The site on ribonuclease P protein component 4, from an archaeon of the TACK group, posed a mixed chemical problem. Acidic and polar side chains lined one helix, aromatic and aliphatic ones clustered nearby, and the tail was rich in basic residues. An antibody Fv had to accommodate all three surfaces at once.

Target sequence: MRSAVATVARERIDLLLNQAEEVLPKSRELSKRYVGLARKISKRTKVRIPREKKHYLCKKCGQPLLGKNARIRLRSPNSRIIISCLACGAIRRYPYRKRV

Starting design: VH: DVQLQESGPSLVKPSQTLSLTCSVTGDSNYTNDWSWIRKFPGNRLEYMGYVSLPGETYYNPSLKSRISITRDTSKNQYYLDLNSVTTEDTATYYCANYRLSYWGQGTLVTVSA VL: DIVLTQSPATLSVTPGNSVSLSCRASQSVSNKLHWYQQKSHESPRLLIKFATLQASGIPSRFSGSGSGTDFTLSINSVETEDFGMYFCQQSNSRPFTFGGGTKLEIK

Folding the sequences together gives this model.
Amino acid sequence: MRSAVATVARERIDLLLNQAEEVLPKSRELSKRYVGLARKISKRTKVRIPREKKHYLCKKCGQPLLGKNARIRLRSPNSRIIISCLACGAIRRYPYRKRV
Amino acid sequence: DVQLQESGPSLVKPSQTLSLTCSVTGDSNYTNDWSWIRKFPGNRLEYMGYVSLPGETYYNPSLKSRISITRDTSKNQYYLDLNSVTTEDTATYYCANYRLSYWGQGTLVTVSA
Amino acid sequence: DIVLTQSPATLSVTPGNSVSLSCRASQSVSNKLHWYQQKSHESPRLLIKFATLQASGIPSRFSGSGSGTDFTLSINSVETEDFGMYFCQQSNSRPFTFGGGTKLEIK
Repeated sequence: MRSAVATVARERIDLLLNQAEEVLPKSRELSKRYVGLARKISKRTKVRIPREKKHYLCKKCGQPLLGKNARIRLRSPNSRIIISCLACGAIRRYPYRKRV
Repeated sequence: DVQLQESGPSLVKPSQTLSLTCSVTGDSNYTNDWSWIRKFPGNRLEYMGYVSLPGETYYNPSLKSRISITRDTSKNQYYLDLNSVTTEDTATYYCANYRLSYWGQGTLVTVSA
Repeated sequence: DIVLTQSPATLSVTPGNSVSLSCRASQSVSNKLHWYQQKSHESPRLLIKFATLQASGIPSRFSGSGSGTDFTLSINSVETEDFGMYFCQQSNSRPFTFGGGTKLEIK
């Protein structure tokens, strides 16, 4: 019973996050609503959003960091990838690696 | 619009390393994880692995130690290296996004003496 | 590894008729089962995601059903452009795996 609830919650979270990405070019507001719903389900059911998917959501406003919704630039001195959310201006930084 | 293009040699000798490049163009695709998939003769598809934006990787255990997937984000290019190939590695190789909703055209690689 | 068994291996159909393609998983994949079409010399095209959701730009005659271990792709009036290979793919457990495919050919 407990695993069945967690299973349904995971399915709904994954589906909502996928739909948020799909609808983003058409509607930023609908995309944000889908992420918001996924987060509500996650909080209510204690089912975590997968870590690999968290890297691609804006921490501040929840928008997917895809397409024209994000600006990516590289900072050579620090070897960093800078991702700016164009909906709210939040910034996320990653290590930059070149192919060996 | 996202476009993916595989490139690399079409013929590789046994025991050598197969090296392919995926070049990605179009809208803000820098934030995707990128996957490699291959299709063997006889229509069998195999998921090979992915590389994430930070450079984190996943490799199919069937390819363990032979496979390396890397990226150069400044060029928006993604690379597959498959070591110690045999004729059984002959396949059409595709790159694709994380959700496997955008695929390259595929490149046939033949492993033959 | 999760094995996806597709049946039938080949399906011959007259355009205008409806067909169903089966995919059975060796263990539950919840709703994380996706369907692809691949025509000769083309790359795979995503048709249905998460068992039941049409991908962007896919005609409404394509629909999916099922959950857990048994999944069906339905084509509600086959058109001549629909022939080719159809694959299911699961993303529930790593490694992700594909079914062996169903060849849809026009009778």

Every complex described here was modeled, and every binding outcome is a prediction rather than a measurement. Binder residues are marked HC (heavy chain) or LC (light chain) and numbered sequentially along each chain; unmarked residues belong to the target.

At the start, HC loops lay against Tyr56, Ile72, Ile81, Ile83 and Tyr94, while the HC framework reached the tail. The LC followed the helix from Glu11 to Glu22. Each trial was compared with the working design, the best found up to that point.

## Trial 1: CDR-H2 and CDR-L1

HC Pro54Phe/LC Asn31Val was predicted to be tolerated, with no clear gain. The phenyl ring kept the proline's contact with Tyr94 and added His55 and Ile83. The valine stayed against Glu11 and also reached Leu15. However, hydrogen bonds from LC Ser30 to Glu11 and LC Lys49 to Asn18 disappeared, perhaps offsetting the extra packing. The starting sequence remained the working design.

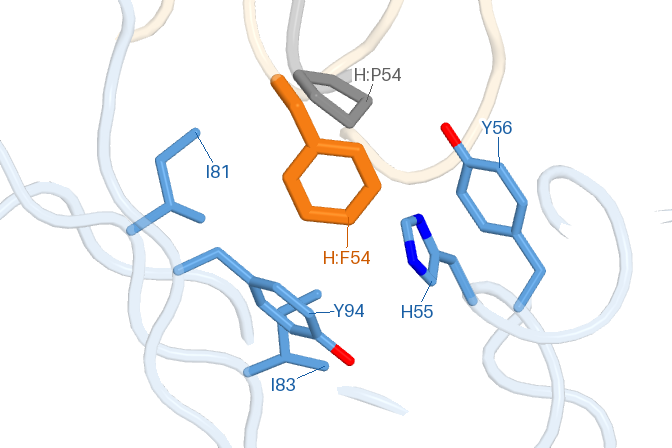
HC Pro54Phe beside His55, Ile83 and Tyr94, with the old side chain gray, the new one orange and target residues blue. In every panel, a dashed line is a polar contact in that particular model; some don't hold up in repeat predictions, and the text doesn't count them.

## Trial 2: CDR-H1 and CDR-H3

HC Thr31Ile/Asn32Phe/Ser101Arg came out ahead in the prediction and became the working design. HC Thr31 had rested on Tyr56 and Ile72 and hydrogen-bonded to the Leu65 backbone, whereas the isoleucine made no lasting contact. HC Phe32 took over the packing against Tyr56 and Ile72, where the asparagine had only grazed Tyr56 and Leu66. HC Arg101 just reached Glu22. An aromatic ring on a nonpolar patch was a plausible source of the gain, but the replacements were not separated.

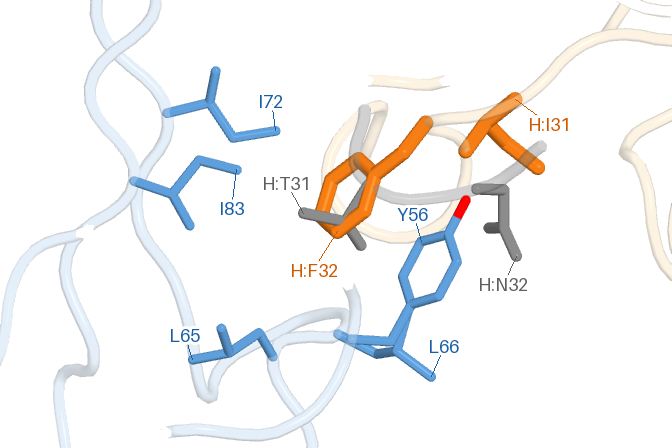
HC Thr31Ile/Asn32Phe with Tyr56, Leu65, Leu66 and Ile72.

## Trial 3: CDR-H1

HC Asn29Asp/Phe32Leu ranked level with the working design and was not kept. The aspartate gave up the asparagine's contact with Gly67 and its hydrogen bond to the Ala70 backbone, only brushing Ile72. The leucine held on to Ile72 and exchanged Tyr56 for Ile81, suggesting that an aliphatic side chain could also serve this patch.

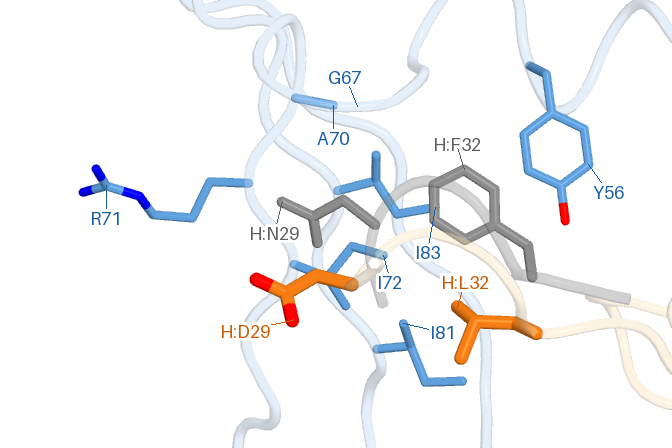
HC Asn29Asp/Phe32Leu with Tyr56, Gly67, Ala70, Ile72 and Ile81.

## Trial 4: LC framework

LC Lys49Asn was predicted to be neutral and was not adopted. The shorter amide preserved the hydrogen bond and packing with Asn18 but lost the salt bridge to Glu22. Meanwhile, LC Phe50 and LC Leu53 settled onto Leu15, and HC Leu53 onto Ile81. Either these contacts compensated or the salt bridge had contributed little.

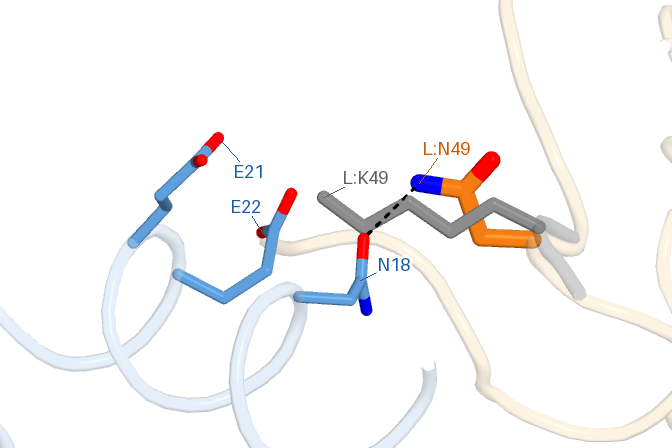
LC Lys49Asn with Asn18, Glu21 and Glu22.

## Trial 5: CDR-H3 and CDR-L2

HC Arg101Ser/LC Leu53Phe/LC Ala55Thr came out neither ahead nor behind in the prediction, so the working design stood. LC Phe53 covered more of the helix, adding Leu15 and Glu22 to the leucine's Asn18 and Gln19. The serine and threonine lost their predecessors' faint contacts with Glu22, and the backbone hydrogen bond from LC Ser56 to Glu22 also went. The broader packing may have balanced those losses.

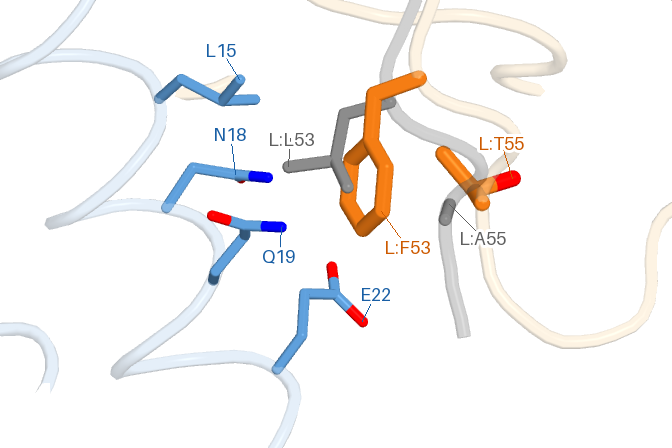
LC Leu53Phe/Ala55Thr with Leu15, Asn18, Gln19 and Glu22.

## Trial 6: CDR-H1 and CDR-H3

HC Asn29Met/Tyr98Ile was predicted to be tolerated but brought no advantage and was set aside. Like the earlier aspartate, methionine lost Gly67 and Ala70 and merely skimmed Ile72. The isoleucine did not replace the tyrosine's packing on Glu52. Two LC hydrogen bonds also lapsed, while packing on Tyr56 and Leu15 increased. Neither original side chain appeared essential in this setting.

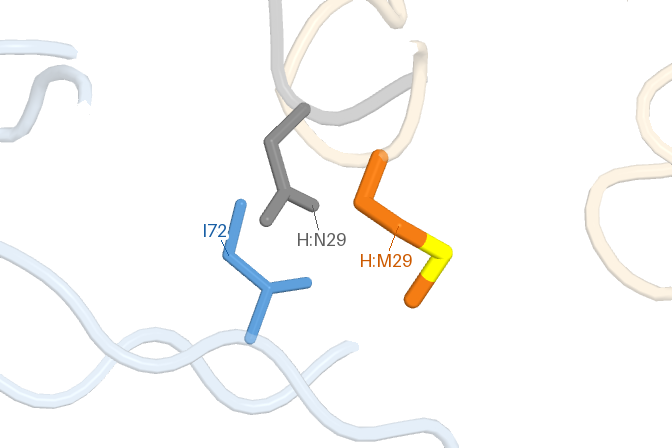
HC Asn29Met near Ile72, with the old binder laid onto the new pose.

## Trial 7: CDR-H1 and CDR-L1

HC Asn29Asp/LC Asn31Asp was predicted to be severely damaging and was discarded. The complex could not be modeled reliably, so the new contacts were unknown. LC Asn31 had lain against Glu11 and hydrogen-bonded to its backbone. An aspartate there would lack the amide donor and put negative charge beside a carboxylate. Since HC Asp29 had been tolerated in trial 3, repulsion at Glu11 was the likelier explanation, though it was not tested alone.

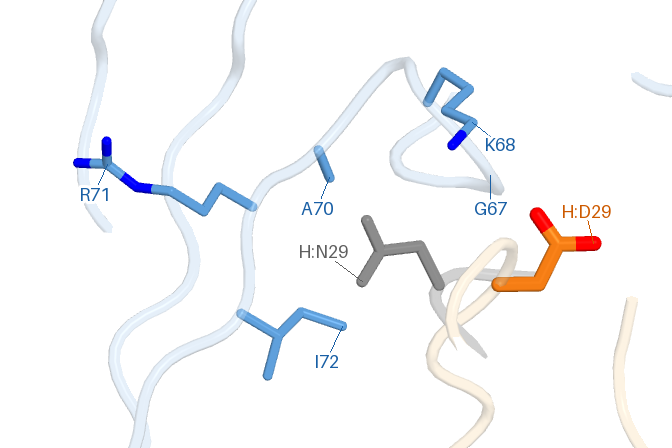
HC Asn29Asp with Gly67, Ala70 and Ile72.

## Trial 8: CDR-L1 and CDR-L2

LC Ser30Gly/Leu53Gln/Ser56Asn ranked worse and was dropped. Again, no trustworthy pose emerged. Glycine removed the hydroxyl that had bonded to Glu11, and glutamine made polar a side chain that had packed against Asn18 and Gln19. LC Ser56 had bound Glu22 through its backbone, which asparagine could in principle still do. The loss could not be assigned to any one replacement.

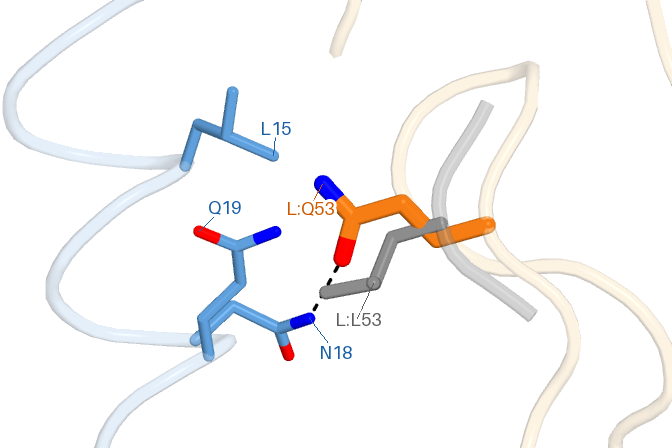
LC Leu53Gln with Leu15, Asn18 and Gln19.

## Trial 9: CDR-L2

LC Ala55Val was predicted to be advantageous and entered the working design. The gain belonged to this single replacement, yet the contacts did not explain it: alanine and valine both made only glancing contact with Glu22. The branched side chain may have steadied the loop.

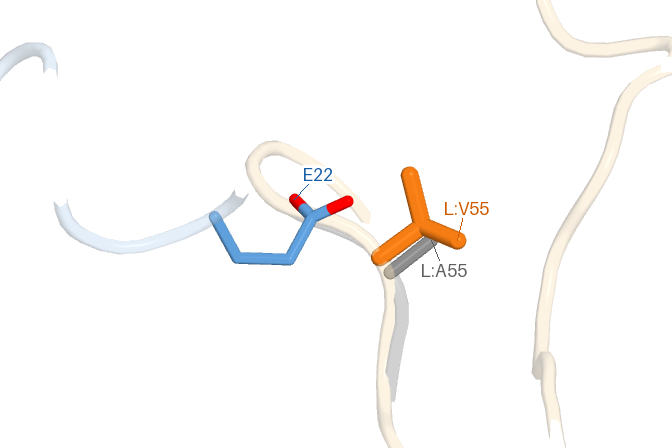
LC Ala55Val beside Glu22.

## Trial 10: CDR-H1 and CDR-H3

HC Phe32Asn/Arg101Ser came out far behind in the prediction, and both reversions were rejected. In the updated working design, HC Phe32 had packed on Ile72 and Ile81, and HC Arg101 had formed a salt bridge with Glu22. The asparagine only grazed Tyr56, and the serine made no stable contact. The LC also lost contacts with Glu11, Gln19 and Glu22, although HC Ile31 moved onto Ile72.

Because HC Ser101 had been tolerated in trial 5, the loss of nonpolar bulk at HC 32 was the stronger suspect. The arginine had not yet formed its salt bridge in that trial, however, so both reversions may have mattered.

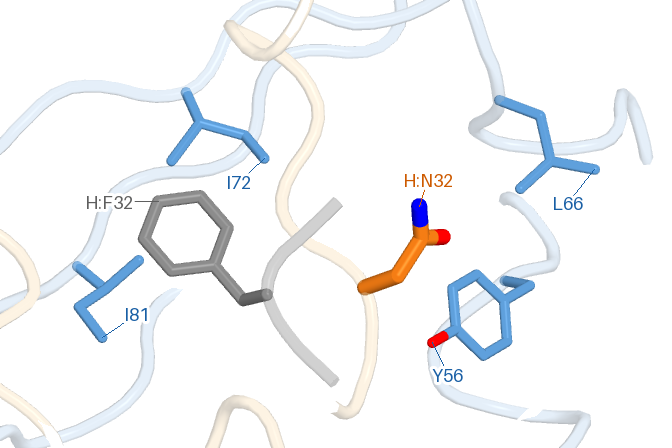
HC Phe32Asn with Tyr56, Leu66, Ile72 and Ile81.

## Trial 11: CDR-H1 and CDR-L2

HC Tyr30Ser/LC Leu53Ile left the predicted ranking about where it was and was not carried forward. The serine touched Leu66 in place of the tyrosine's Gly67 and Ile72. The isoleucine retained Asn18 and Gln19 and added Leu15, consistent with LC 53 accepting varied nonpolar shapes.

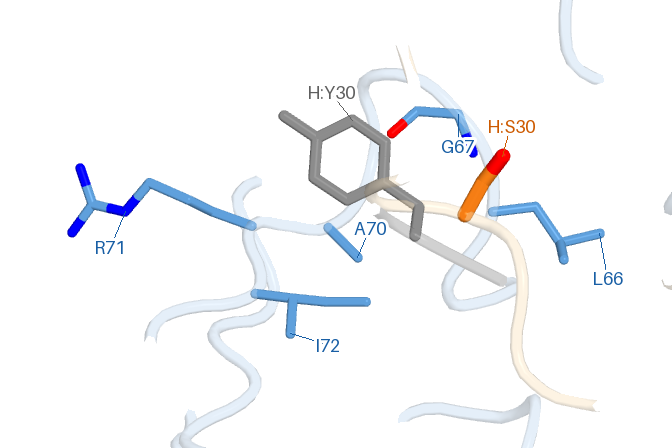
HC Tyr30Ser with Leu66, Gly67 and Ile72.

## Trial 12: CDR-H1

HC Tyr30Trp was predicted to be tolerated, without improving on the working design, which stayed as it was. The indole kept Gly67 and Ile72 and extended to Leu66, while HC Phe32 gained a backbone hydrogen bond to Tyr56. With both serine and tryptophan accepted, size seemed to matter little at HC 30.

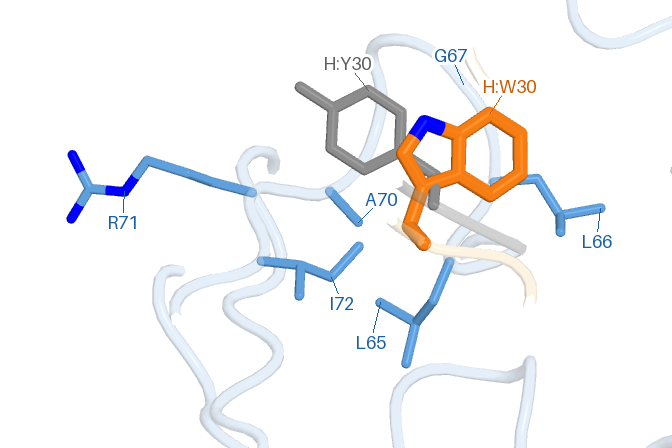
HC Tyr30Trp with Leu66, Gly67 and Ile72.

## Trial 13: CDR-L1 and CDR-L2

LC Lys32Arg/Thr52Ile ranked better, and both replacements were kept. The lysine had scarcely reached Asp14, whereas the arginine formed a salt bridge with it and packed against Arg10, despite their like charges. The isoleucine turned the threonine's marginal contact with Leu15 into nonpolar packing. Each suited its partner chemically, and either or both could have supplied the gain.

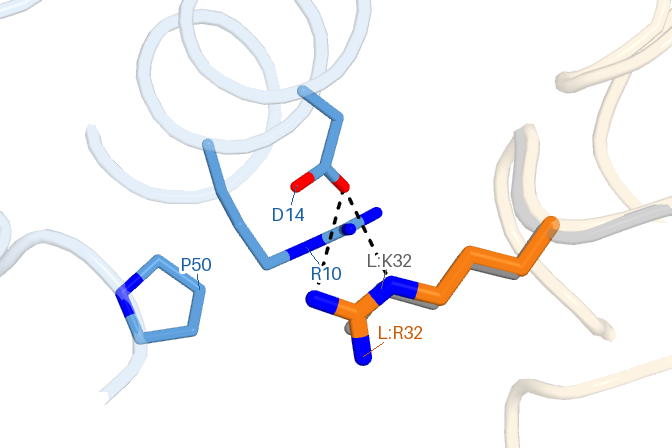
LC Lys32Arg with Arg10, Asp14 and Pro50.

## Trial 14: CDR-L3

LC Pro95Asn/Phe96Trp came out ahead in the prediction and joined the working design. Neither position held a steady contact with the target before or after, but the HC contacts shifted. HC Phe32 left Ile72 and gained packing on His55 and a backbone hydrogen bond to Tyr56, while HC Tyr98 bonded to Glu21. HC Asp33 and HC Leu53 lost some packing. LC 96 commonly lies where the two chains meet, so an indirect effect on the HC loops was plausible.

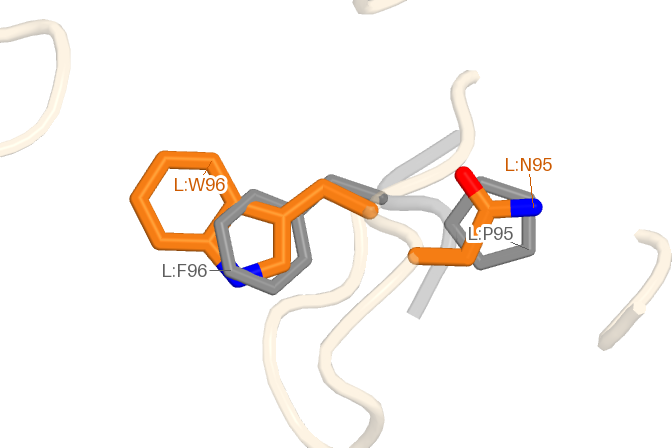
LC Pro95Asn/Phe96Trp, with no target residue close enough to be drawn.

## Trial 15: CDR-H3 and LC framework

HC Arg101Gln/LC Lys49Arg ranked far worse and was not retained. The neutral glutamine lost the salt bridge to Glu22. LC Arg49 kept the hydrogen bond to Asn18 but, although still positive, reproduced neither the lysine's packing nor its salt bridges to Glu21 and Glu22. Hydrogen bonds from HC Tyr98 to Glu21 and HC Asp33 to Tyr56 also vanished. Each position had earlier tolerated losing its charge, so leaving Glu22 without either partner may have been the costly step.

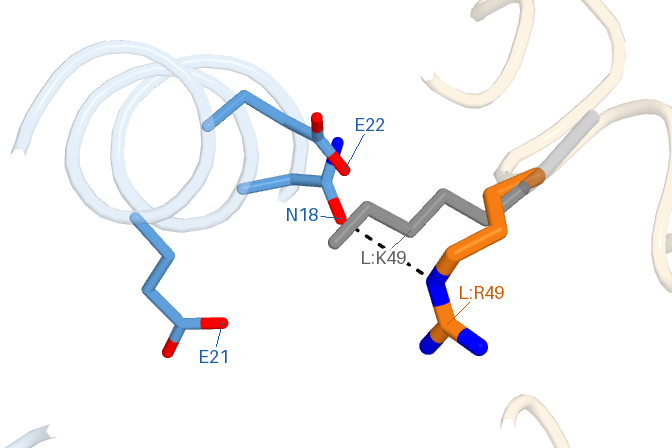
LC Lys49Arg with Asn18, Glu21 and Glu22.

## The resulting design

The best design overall was the one from trial 14, carrying HC Thr31Ile/Asn32Phe/Ser101Arg and LC Lys32Arg/Thr52Ile/Ala55Val/Pro95Asn/Phe96Trp. It ranked far better than the start, and its interface was predicted with confidence.

Final design: VH: DVQLQESGPSLVKPSQTLSLTCSVTGDSNYIFDWSWIRKFPGNRLEYMGYVSLPGETYYNPSLKSRISITRDTSKNQYYLDLNSVTTEDTATYYCANYRLRYWGQGTLVTVSA VL: DIVLTQSPATLSVTPGNSVSLSCRASQSVSNRLHWYQQKSHESPRLLIKFAILQVSGIPSRFSGSGSGTDFTLSINSVETEDFGMYFCQQSNSRNWTFGGGTKLEIK

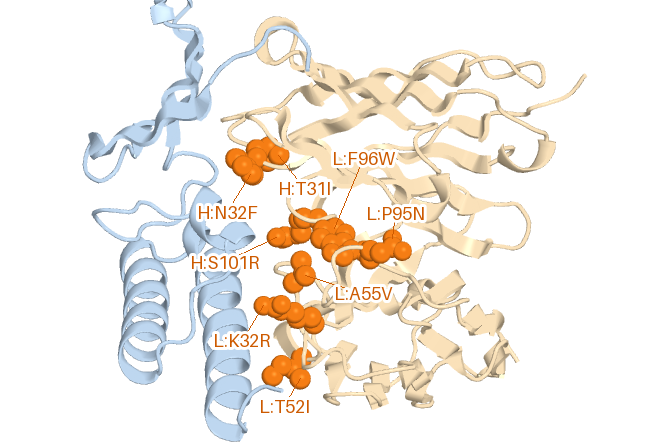
The whole final complex, with the target pale blue, the binder pale orange and side chains that differ from the start shown as orange spheres.

## What the target wanted

Along the acidic helix, the predictions favored positive side chains placed to make salt bridges: LC Arg32 at Asp14, HC Arg99 at Glu21, HC Arg101 at Glu22, and LC Lys49 between the last two glutamates. Neutral hydrogen-bond donors at LC 30 and LC 31 met Glu11, and nonpolar residues at LC 50, LC 52 and LC 53 covered Leu15, Asn18 and Gln19.

On the hydrophobic patch, they favored a bulky nonpolar residue at HC 32, with phenylalanine finally lying against His55, Tyr56 and Tyr94. HC Leu53 covered Ile72 and Ile81, HC Asp33 bonded to Tyr56, and framework HC Asp81 paired with Arg99 in the tail, though these three were never varied. HC 29 and HC 30 were permissive, while LC Val55 and the LC Asn95/Trp96 pair helped with little or no direct contact.

The predictions disfavored combinations that put a carboxylate beside Glu11, made HC 32 small and polar, stripped Glu22 of both salt bridges, or removed the LC 30 hydroxyl while making LC 53 polar.